# Designing a minibinder against an ArsR family regulator

A glutamine sits in the middle of this site, on a target helix that also carries an arginine and a lysine, with arginine-bearing strands and a loop alongside. The target is an ArsR family transcriptional regulator from Actinomycetes, and the sequence may be just one domain of it.

Target sequence: MPVAGPDSVPETGQQTSGVSREAESPGATSETTEHHVHSPERTVSQPAPRYDTQTLSEAGELLRALAAPVRISIVLQLRAAERCVHELVDALGVTQPLISQHLRVLKSAGVVRGQRHGREVVYRLSDEHLAHIVVDAVAHAEETSEAAPHGTRTESANTLAQHSRHRQETA

Starting 65-residue minibinder: GLTEKQKRAYAETFEPVKDYYGPNVSEKEFLELIDYFYDEAMKEEDLIPDEIDDRTVDLFLKYLQ

Predicted starting complex, target first:
Amino acid sequence: MPVAGPDSVPETGQQTSGVSREAESPGATSETTEHHVHSPERTVSQPAPRYDTQTLSEAGELLRALAAPVRISIVLQLRAAERCVHELVDALGVTQPLISQHLRVLKSAGVVRGQRHGREVVYRLSDEHLAHIVVDAVAHAEETSEAAPHGTRTESANTLAQHSRHRQETA
Amino acid sequence: GLTEKQKRAYAETFEPVKDYYGPNVSEKEFLELIDYFYDEAMKEEDLIPDEIDDRTVDLFLKYLQ
Repeated sequence: MPVAGPDSVPETGQQTSGVSREAESPGATSETTEHHVHSPERTVSQPAPRYDTQTLSEAGELLRALAAPVRISIVLQLRAAERCVHELVDALGVTQPLISQHLRVLKSAGVVRGQRHGREVVYRLSDEHLAHIVVDAVAHAEETSEAAPHGTRTESANTLAQHSRHRQETA
Repeated sequence: GLTEKQKRAYAETFEPVKDYYGPNVSEKEFLELIDYFYDEAMKEEDLIPDEIDDRTVDLFLKYLQ
């Protein structure tokens, strides 16, 4: 009974639970209950906690700062070890002005910090939790790429792999 | 001033980060002025080489304010 989904009609008219105690006859009751459109299987959860607008705005700016391949790569490099600008240039194979400008974006968002050490500026992540956001996004992307060699799939989980069309050719 | 190689590096930088420069920044203006602000940053006595590019752009962005 796929009455799932938002397309399934909301809980209009709750089945007010016909609690029939005399009808404890086992045969008819349980199976009939499973046929109802508004399944008791769906538990209505309390709303999640709300956050104030400023907190949500700051989280959004953080995510924007992480939304570029070069910046993702920088975060991954700094997760492994603190590094100076030259080391990032070498590791990523991009120019120093480009690294410096991406570091400026990350620093403005509070993702990285720079500190002078002698003749270099050494960068590190400000907070290890920020790296986890990036790591999880990359892990998710890798799972999607492995499931769809050309990177296109209609479903994130590959539960229906044999249902996939050719554009989502299974492996 | 910037060498041609350096100007090319700055030009390559613009597109990936332009959204953080603000809505009124044109690539043409960036490339026309960045050489001047690089020279200004190079005059600052307390900067080390790793800070020059960041300072150059910082001066440019402050000019636009």

Every structure and binding effect here is a computed prediction, and none has been measured. The binder lays helix 1 and helix 3 around that glutamine, target Q101, while the loop before helix 3 reaches target R116. Mutations are always in the binder. Each variant is built on and compared with the reference, meaning the best design so far.

## 1. Along helix 3

E51→G removes a salt bridge to target R116 and contact with V121. V57→A trims a side chain resting on target Q101 and R104, and L61→N replaces one that grazes R104. Together they make predicted binding much weaker.

No reliable complex emerges. Lost charge pairing and glycine's poor fit in helices are both plausible causes.

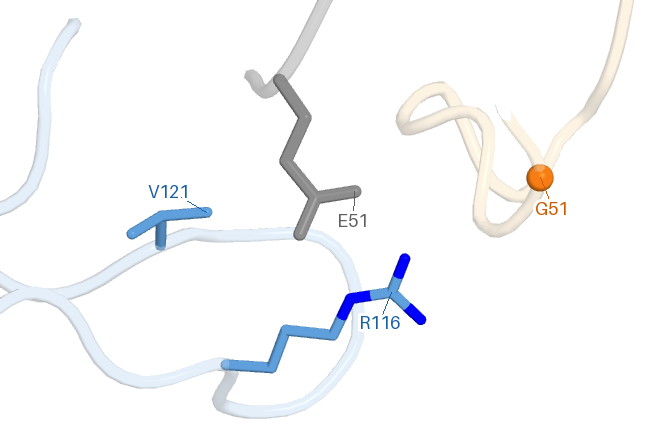
E51→G on the reference pose near R116 and V121, with the old side chain gray, the new one orange and target residues blue. Only one of the repeated predictions is pictured each time, with dashes for its possible hydrogen bonds; the text follows the consensus of the predictions, so the two can differ.

## 2. Either side of the glutamine

P16→S replaces a helix 1 proline that skims target R71 and H102, while V57→Y enlarges the helix 3 valine on target Q101 and R104. Think of this pair as a large predicted upgrade to binding. It becomes the reference.

S16 hydrogen-bonds to target Q101, and Y57 lies against Q101 while bonding to the P97 backbone. Binder D53 also gains a bond to target Q96. Removing proline may steady the helix too, though neither mutation is tested alone.

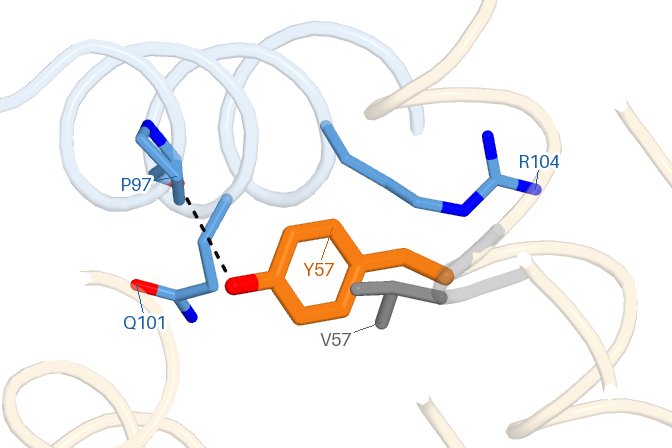
V57→Y with target P97, Q101 and R104.

## 3. Helix 1 and the tail

E12→D shortens a helix 1 residue just reaching target T95 and L98, V17→F enlarges one against target Q101, and Y63→F alters one with no lasting target contact. Here's what they do to this binder: they sharply lower predicted affinity.

The binder has no convincing placement. Phenylalanine may crowd the space around target Q101.

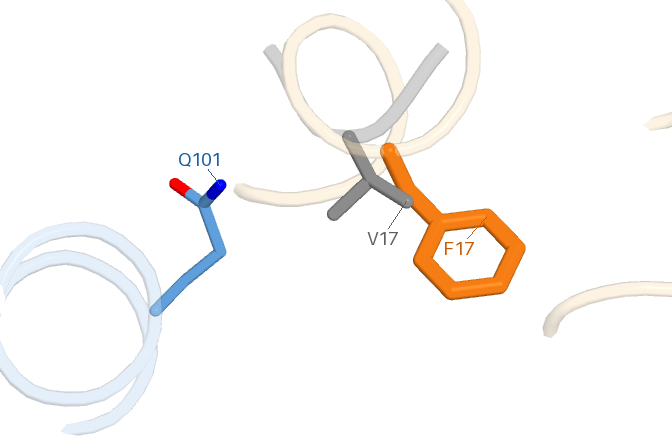
V17→F on the reference pose beside target Q101.

## 4. The middle of helix 3

D54→E lengthens the acid that pairs with target R104 and K107, and Y57→T removes the ring at target P97 and Q101. This makes modelled binding far weaker.

E54 keeps the K107 bridge and bonds to target Y123, but only packs against R104. T57 touches target Q101 and R104 without bonding to P97, and binder S16 loses Q101. Threonine resembles the original valine, so I suspect the missing ring.

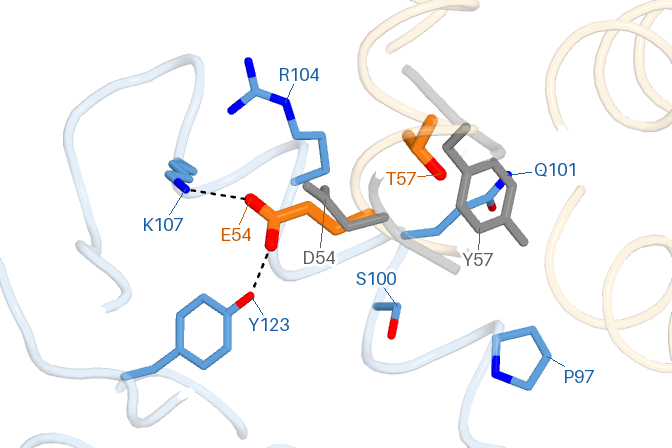
D54→E and Y57→T near target P97, Q101, R104 and K107.

## 5. Neighboring tyrosines

Y20→V and Y21→F change the end of helix 1. Y20 covers target R64, A65, R71 and V105, with a backbone hydrogen bond to R64, and Y21 leans on V105. Think of these mutations as a major downgrade to predicted binding.

No dependable pose results. Valine probably cannot span the patch that tyrosine covers.

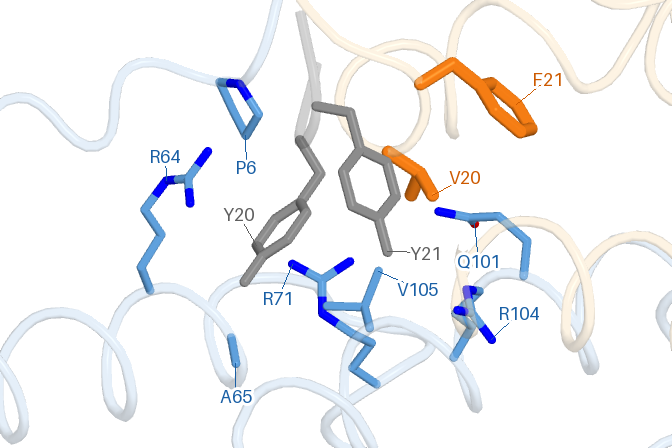
Y20→V and Y21→F on the reference pose near target R64, A65, R71 and V105.

## 6. Opposite ends of the interface

Y20→N takes the ring off target R64, A65, R71 and V105, while E51→R reverses the charge facing target R116. Here's what that does: it greatly lowers expected affinity.

The complex is unresolved. Asparagine offers little packing surface, and the facing arginines probably repel.

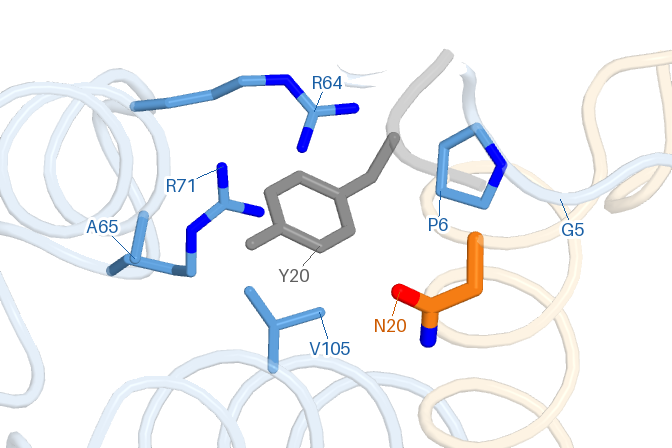
Y20→N on the reference pose near target R64, A65, R71 and V105.

## 7. Both helices and a loop

A9→Q enlarges a helix 1 alanine against target T95 and P97, P23→D changes a loop residue away from the target, and E51→N neutralizes the partner of target R116. The combination makes predicted binding much weaker.

With no trustworthy pose, I can only suggest crowding at position 9 or the missing salt bridge.

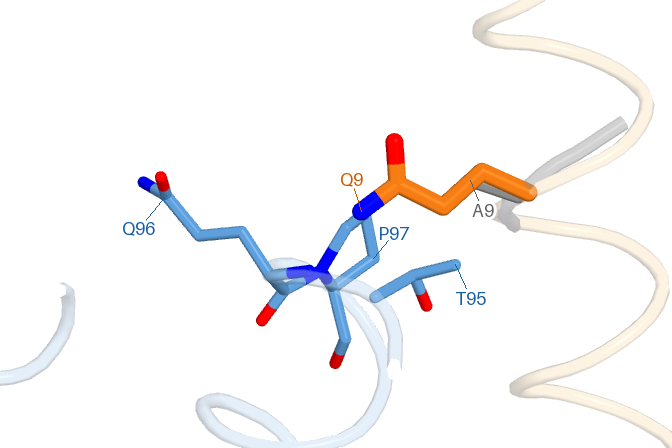
A9→Q on the reference pose beside target T95, Q96 and P97.

## 8. Facing the basic residues

D19→S changes a helix 1 residue brushing target R64, D54→L removes the acid between target R104 and K107, and L64→F alters the binder's tail, clear of the target. Think of this variant as a predicted downgrade.

L54 packs against target R104, as binder L61 now does, and Y21 hydrogen-bonds to it. S19 and F64 add little or no contact. The gains apparently fail to repay the lost salt bridges.

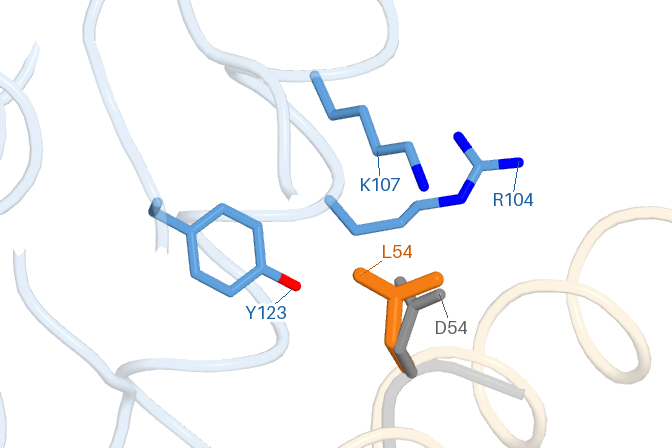
D54→L with target R104, K107 and Y123.

## 9. Positions 53 and 64

D53→L replaces helix 3's hydrogen-bond partner for target Q96, and L64→F again changes the noncontacting tail. Here's what they do to the binder: they cut modelled affinity steeply.

L53 sits against target Q96 and S100 with no hydrogen bond, and F64 still makes no stable contact. A greasy side chain probably suits this polar spot poorly.

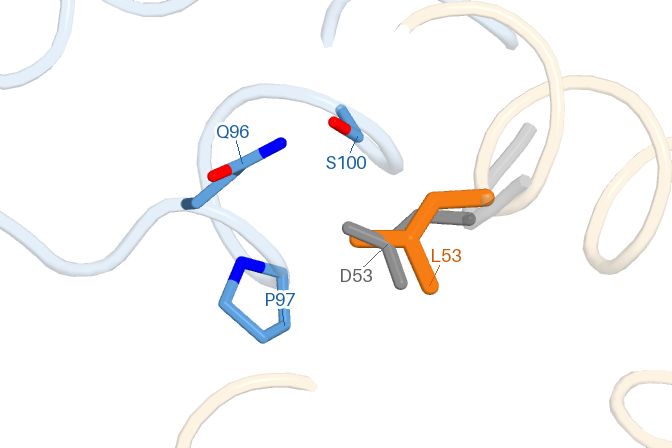
D53→L with target Q96, P97 and S100.

## 10. The loop into helix 3

I48→V shortens a loop residue nestled among target R116, R119, E120 and V121. E51→Y removes the bridge to target R116, and D53→E extends the acid at target Q96. These make computed binding far weaker.

No clear binding mode remains. Thinner packing and lost charge may both loosen the hold around target R116.

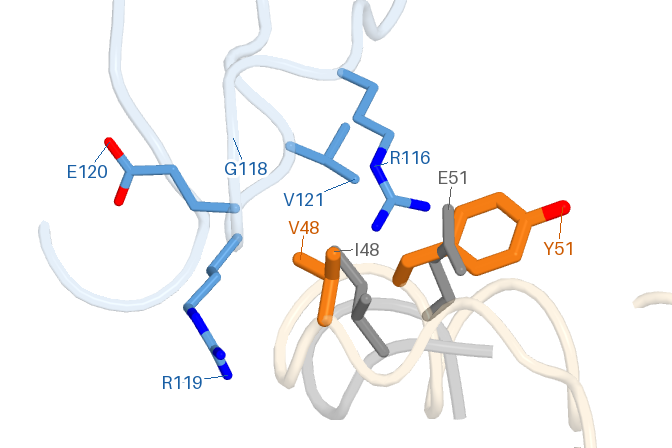
I48→V and E51→Y near target R116, R119, E120 and V121.

## 11. The end of helix 3

Y63→F and L64→V change residues that have no persistent target contact. Think of them as a large downgrade to predicted binding.

The pose becomes uncertain, which the contacts don't explain. An effect on the binder's own fold is possible.

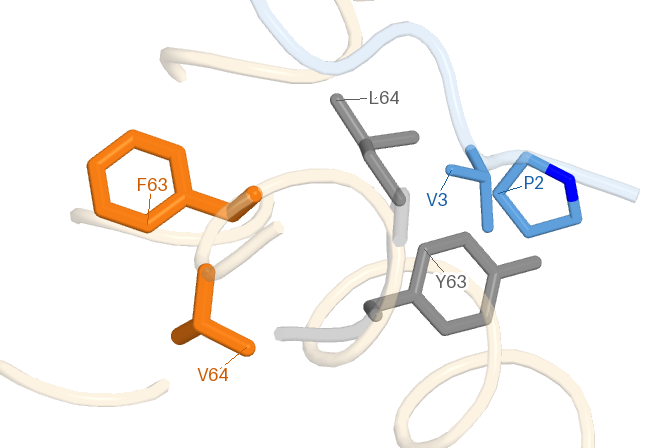
Y63→F and L64→V on the reference pose with target P2 and V3.

## 12. Similar side chains

L47→V changes a loop residue grazing target R116, D53→E lengthens the partner of target Q96, and D54→N neutralizes the acid at target R104 and K107. Here's what the set does: it lowers predicted affinity substantially.

V47 still grazes R116 and E53 keeps Q96. N54 hydrogen-bonds to R104, but the salt bridges vanish, and binder S16 and Y20 lose their bonds to the target. Charge at position 54 again looks useful.

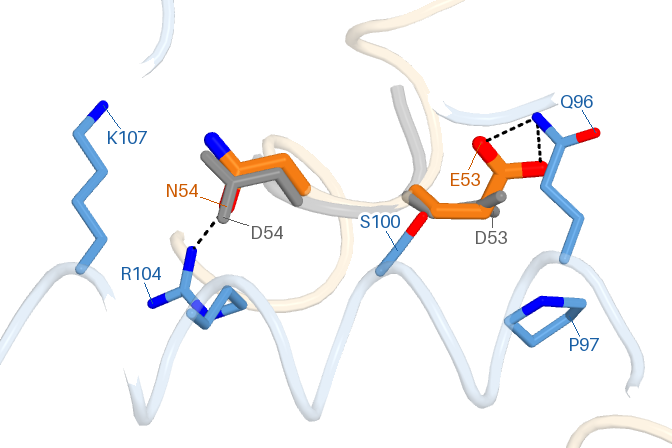
D53→E and D54→N near target Q96, P97, R104 and K107.

## 13. Across the central helix

A9→L adds bulk against target T95 and P97, V17→N puts a polar group on target Q101, and D58→Y removes a helix 3 salt bridge to target R104. They make expected binding much weaker.

No credible complex forms in the model. Crowding, poorer packing or lost charge could each be responsible.

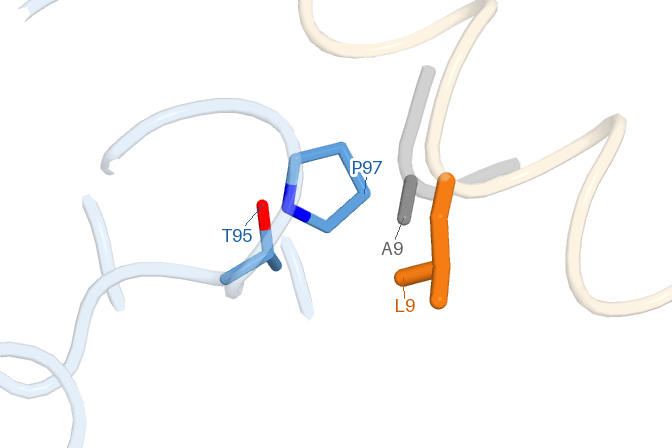
A9→L beside target T95 and P97.

## 14. Positions 20 and 61

Y20→L swaps out the ring on target R64, A65, R71 and V105, and L61→A shortens a residue at the fringe of target R104. Think of this as a severe predicted downgrade.

The binder finds no settled position. L61 contributes little contact, so the likelier cause is that leucine cannot mimic a flat ring lying against arginines.

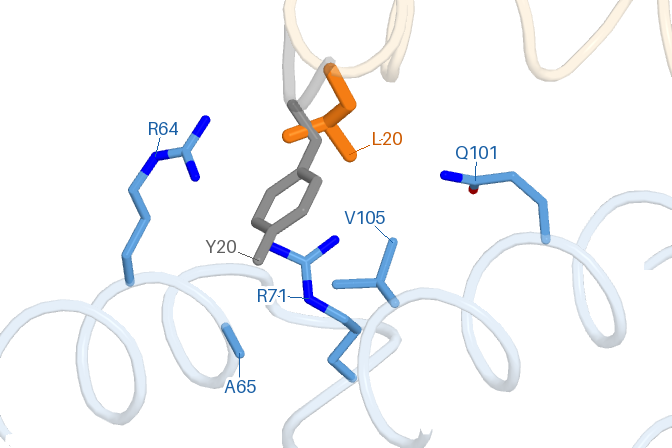
Y20→L on the reference pose near target R64, A65, R71 and V105.

## 15. Polar substitutions

S16→Q lengthens the residue bonded to target Q101, L47→D puts an acid at the edge of target R116, and D58→Q neutralizes a partner of target R104. Here's what they do: they strongly reduce computed affinity.

There is no reliable pose to inspect. Glutamine may be too long at position 16, and it cannot form a salt bridge at 58.

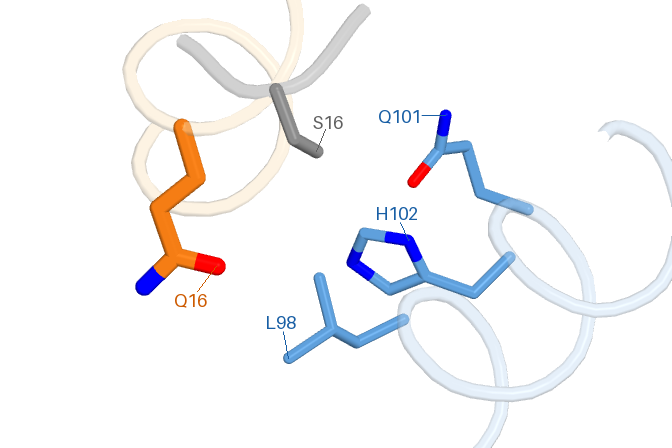
S16→Q on the reference pose beside target L98, Q101 and H102.

## 16. Positions 12, 23 and 54

E12→V replaces an acid skimming target T95 and L98, P23→V changes the noncontacting loop, and D54→E lengthens the partner of target R104 and K107. This makes predicted binding stronger, and the variant becomes the reference.

V12 packs against target T95, which also gains a hydrogen bond from the backbone of binder A9. V23 stays clear of the target. E54 bridges K107 and lies along R104, which now bonds to binder Y21. Better seating of helix 1 may explain the gain. D54→E also appears in variant 4, which points further to Y57→T as the trouble there.

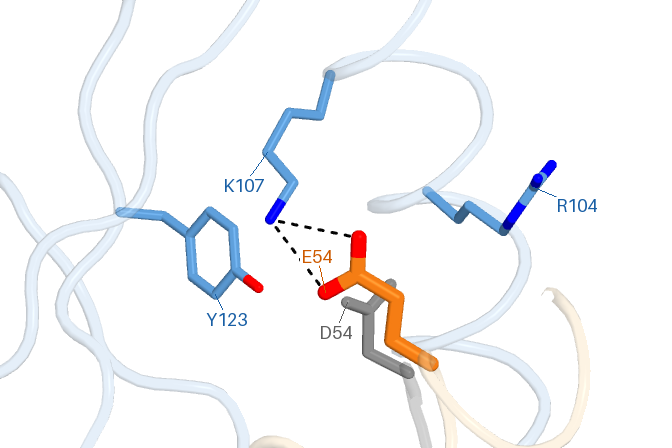
D54→E with target R104, K107 and Y123.

## 17. The start of helix 3

D50→Y replaces an acid that touches target E120 and bonds to the V121 backbone, while E51→I removes the bridge to target R116. Think of the pair as a downgrade to modelled binding.

Y50 packs on target V85 and V121, and I51 on V121, but both polar links disappear. Binder D46 loses R116, and I48 leaves E120 and V121. Hydrophobic contact seems an inadequate substitute here.

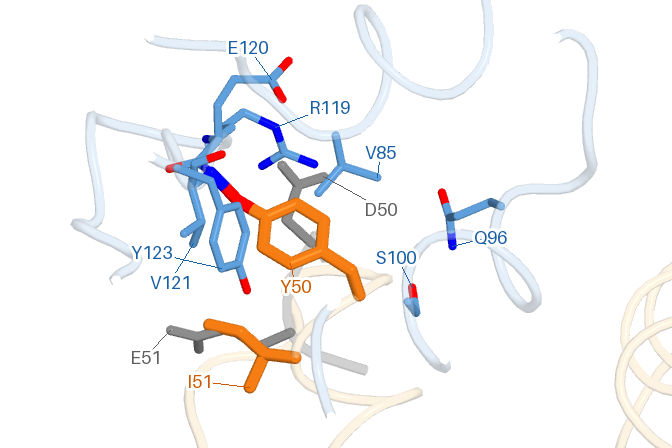
D50→Y and E51→I near target V85, E120 and V121.

## 18. Positions 12 and 48

V12→N changes the valine on target T95, and I48→G deletes the side chain among target R116, R119, E120 and V121. Here's what that does: it lowers predicted affinity.

N12 holds no contact, binder A9 loses its bond to T95, and G48 hardly reaches R116 and R119. New hydrogen bonds to target Q96 and Y123 apparently cannot offset the lost packing.

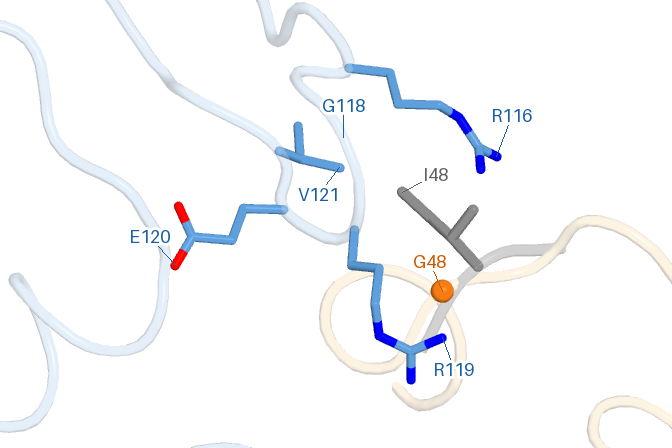
I48→G near target R116, R119, E120 and V121.

## 19. Positions 10 and 50

Y10→L removes a helix 1 ring from target P97, and D50→F replaces the acid bonded to the target V121 backbone. These make predicted binding far weaker.

The model gives no firm placement. Phenylalanine's side chain cannot supply that bond, and leucine may fit the proline less well.

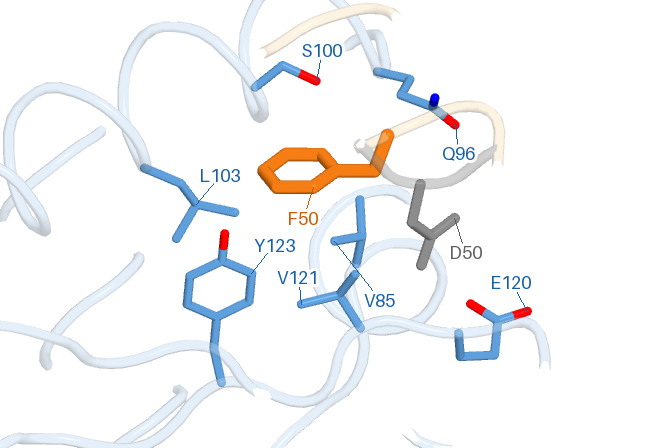
D50→F near target V85, E120 and V121.

## What this target wants

Variant 16 is the best design overall. It carries E12→V, P16→S, P23→V, D54→E and V57→Y, has a confidently modelled interface, and is predicted to bind much better than the start.

Final sequence: GLTEKQKRAYAVTFESVKDYYGVNVSEKEFLELIDYFYDEAMKEEDLIPDEIDERTYDLFLKYLQ

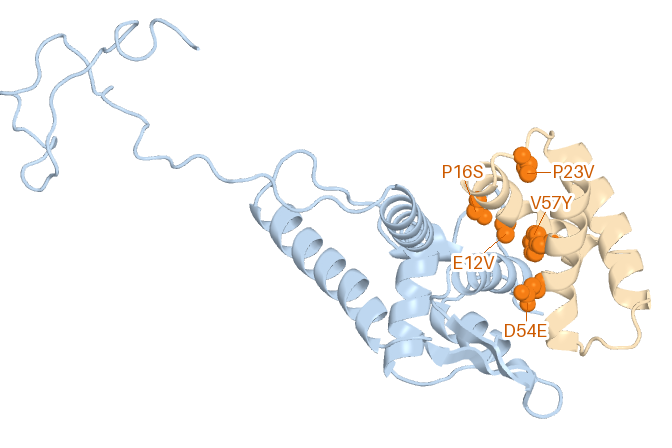
The final complex, with the target pale blue, the binder pale orange and side chains that differ from the start as orange spheres.

Every variant combines mutations, so single-position preferences are inferences. Around target Q101, the predictions favor a small hydrogen-bonding residue at binder position 16, valine at 17 and tyrosine at 57, although Y57's bond to P97 is absent from the final model. Near target T95 and P97, they favor small A9, nonpolar V12 and aromatic Y10. Binder Y20 covers the target R64 and R71 patch, and Y21 joins it on V105.

The predictions also favor acids along helix 3: binder E51 for target R116, E54 for K107 and D58 for R104, with D50 bonding to the V121 backbone and D53 to Q96. Binder I48 supplies the packing beside them.

Avoid neutralizing those acids, shrinking positions 20, 48 or 57, or enlarging 9 and 16, since variants that do so are all predicted to bind less well. Be careful with the binder's tail too, where mutations can lower predicted affinity without any direct target contact.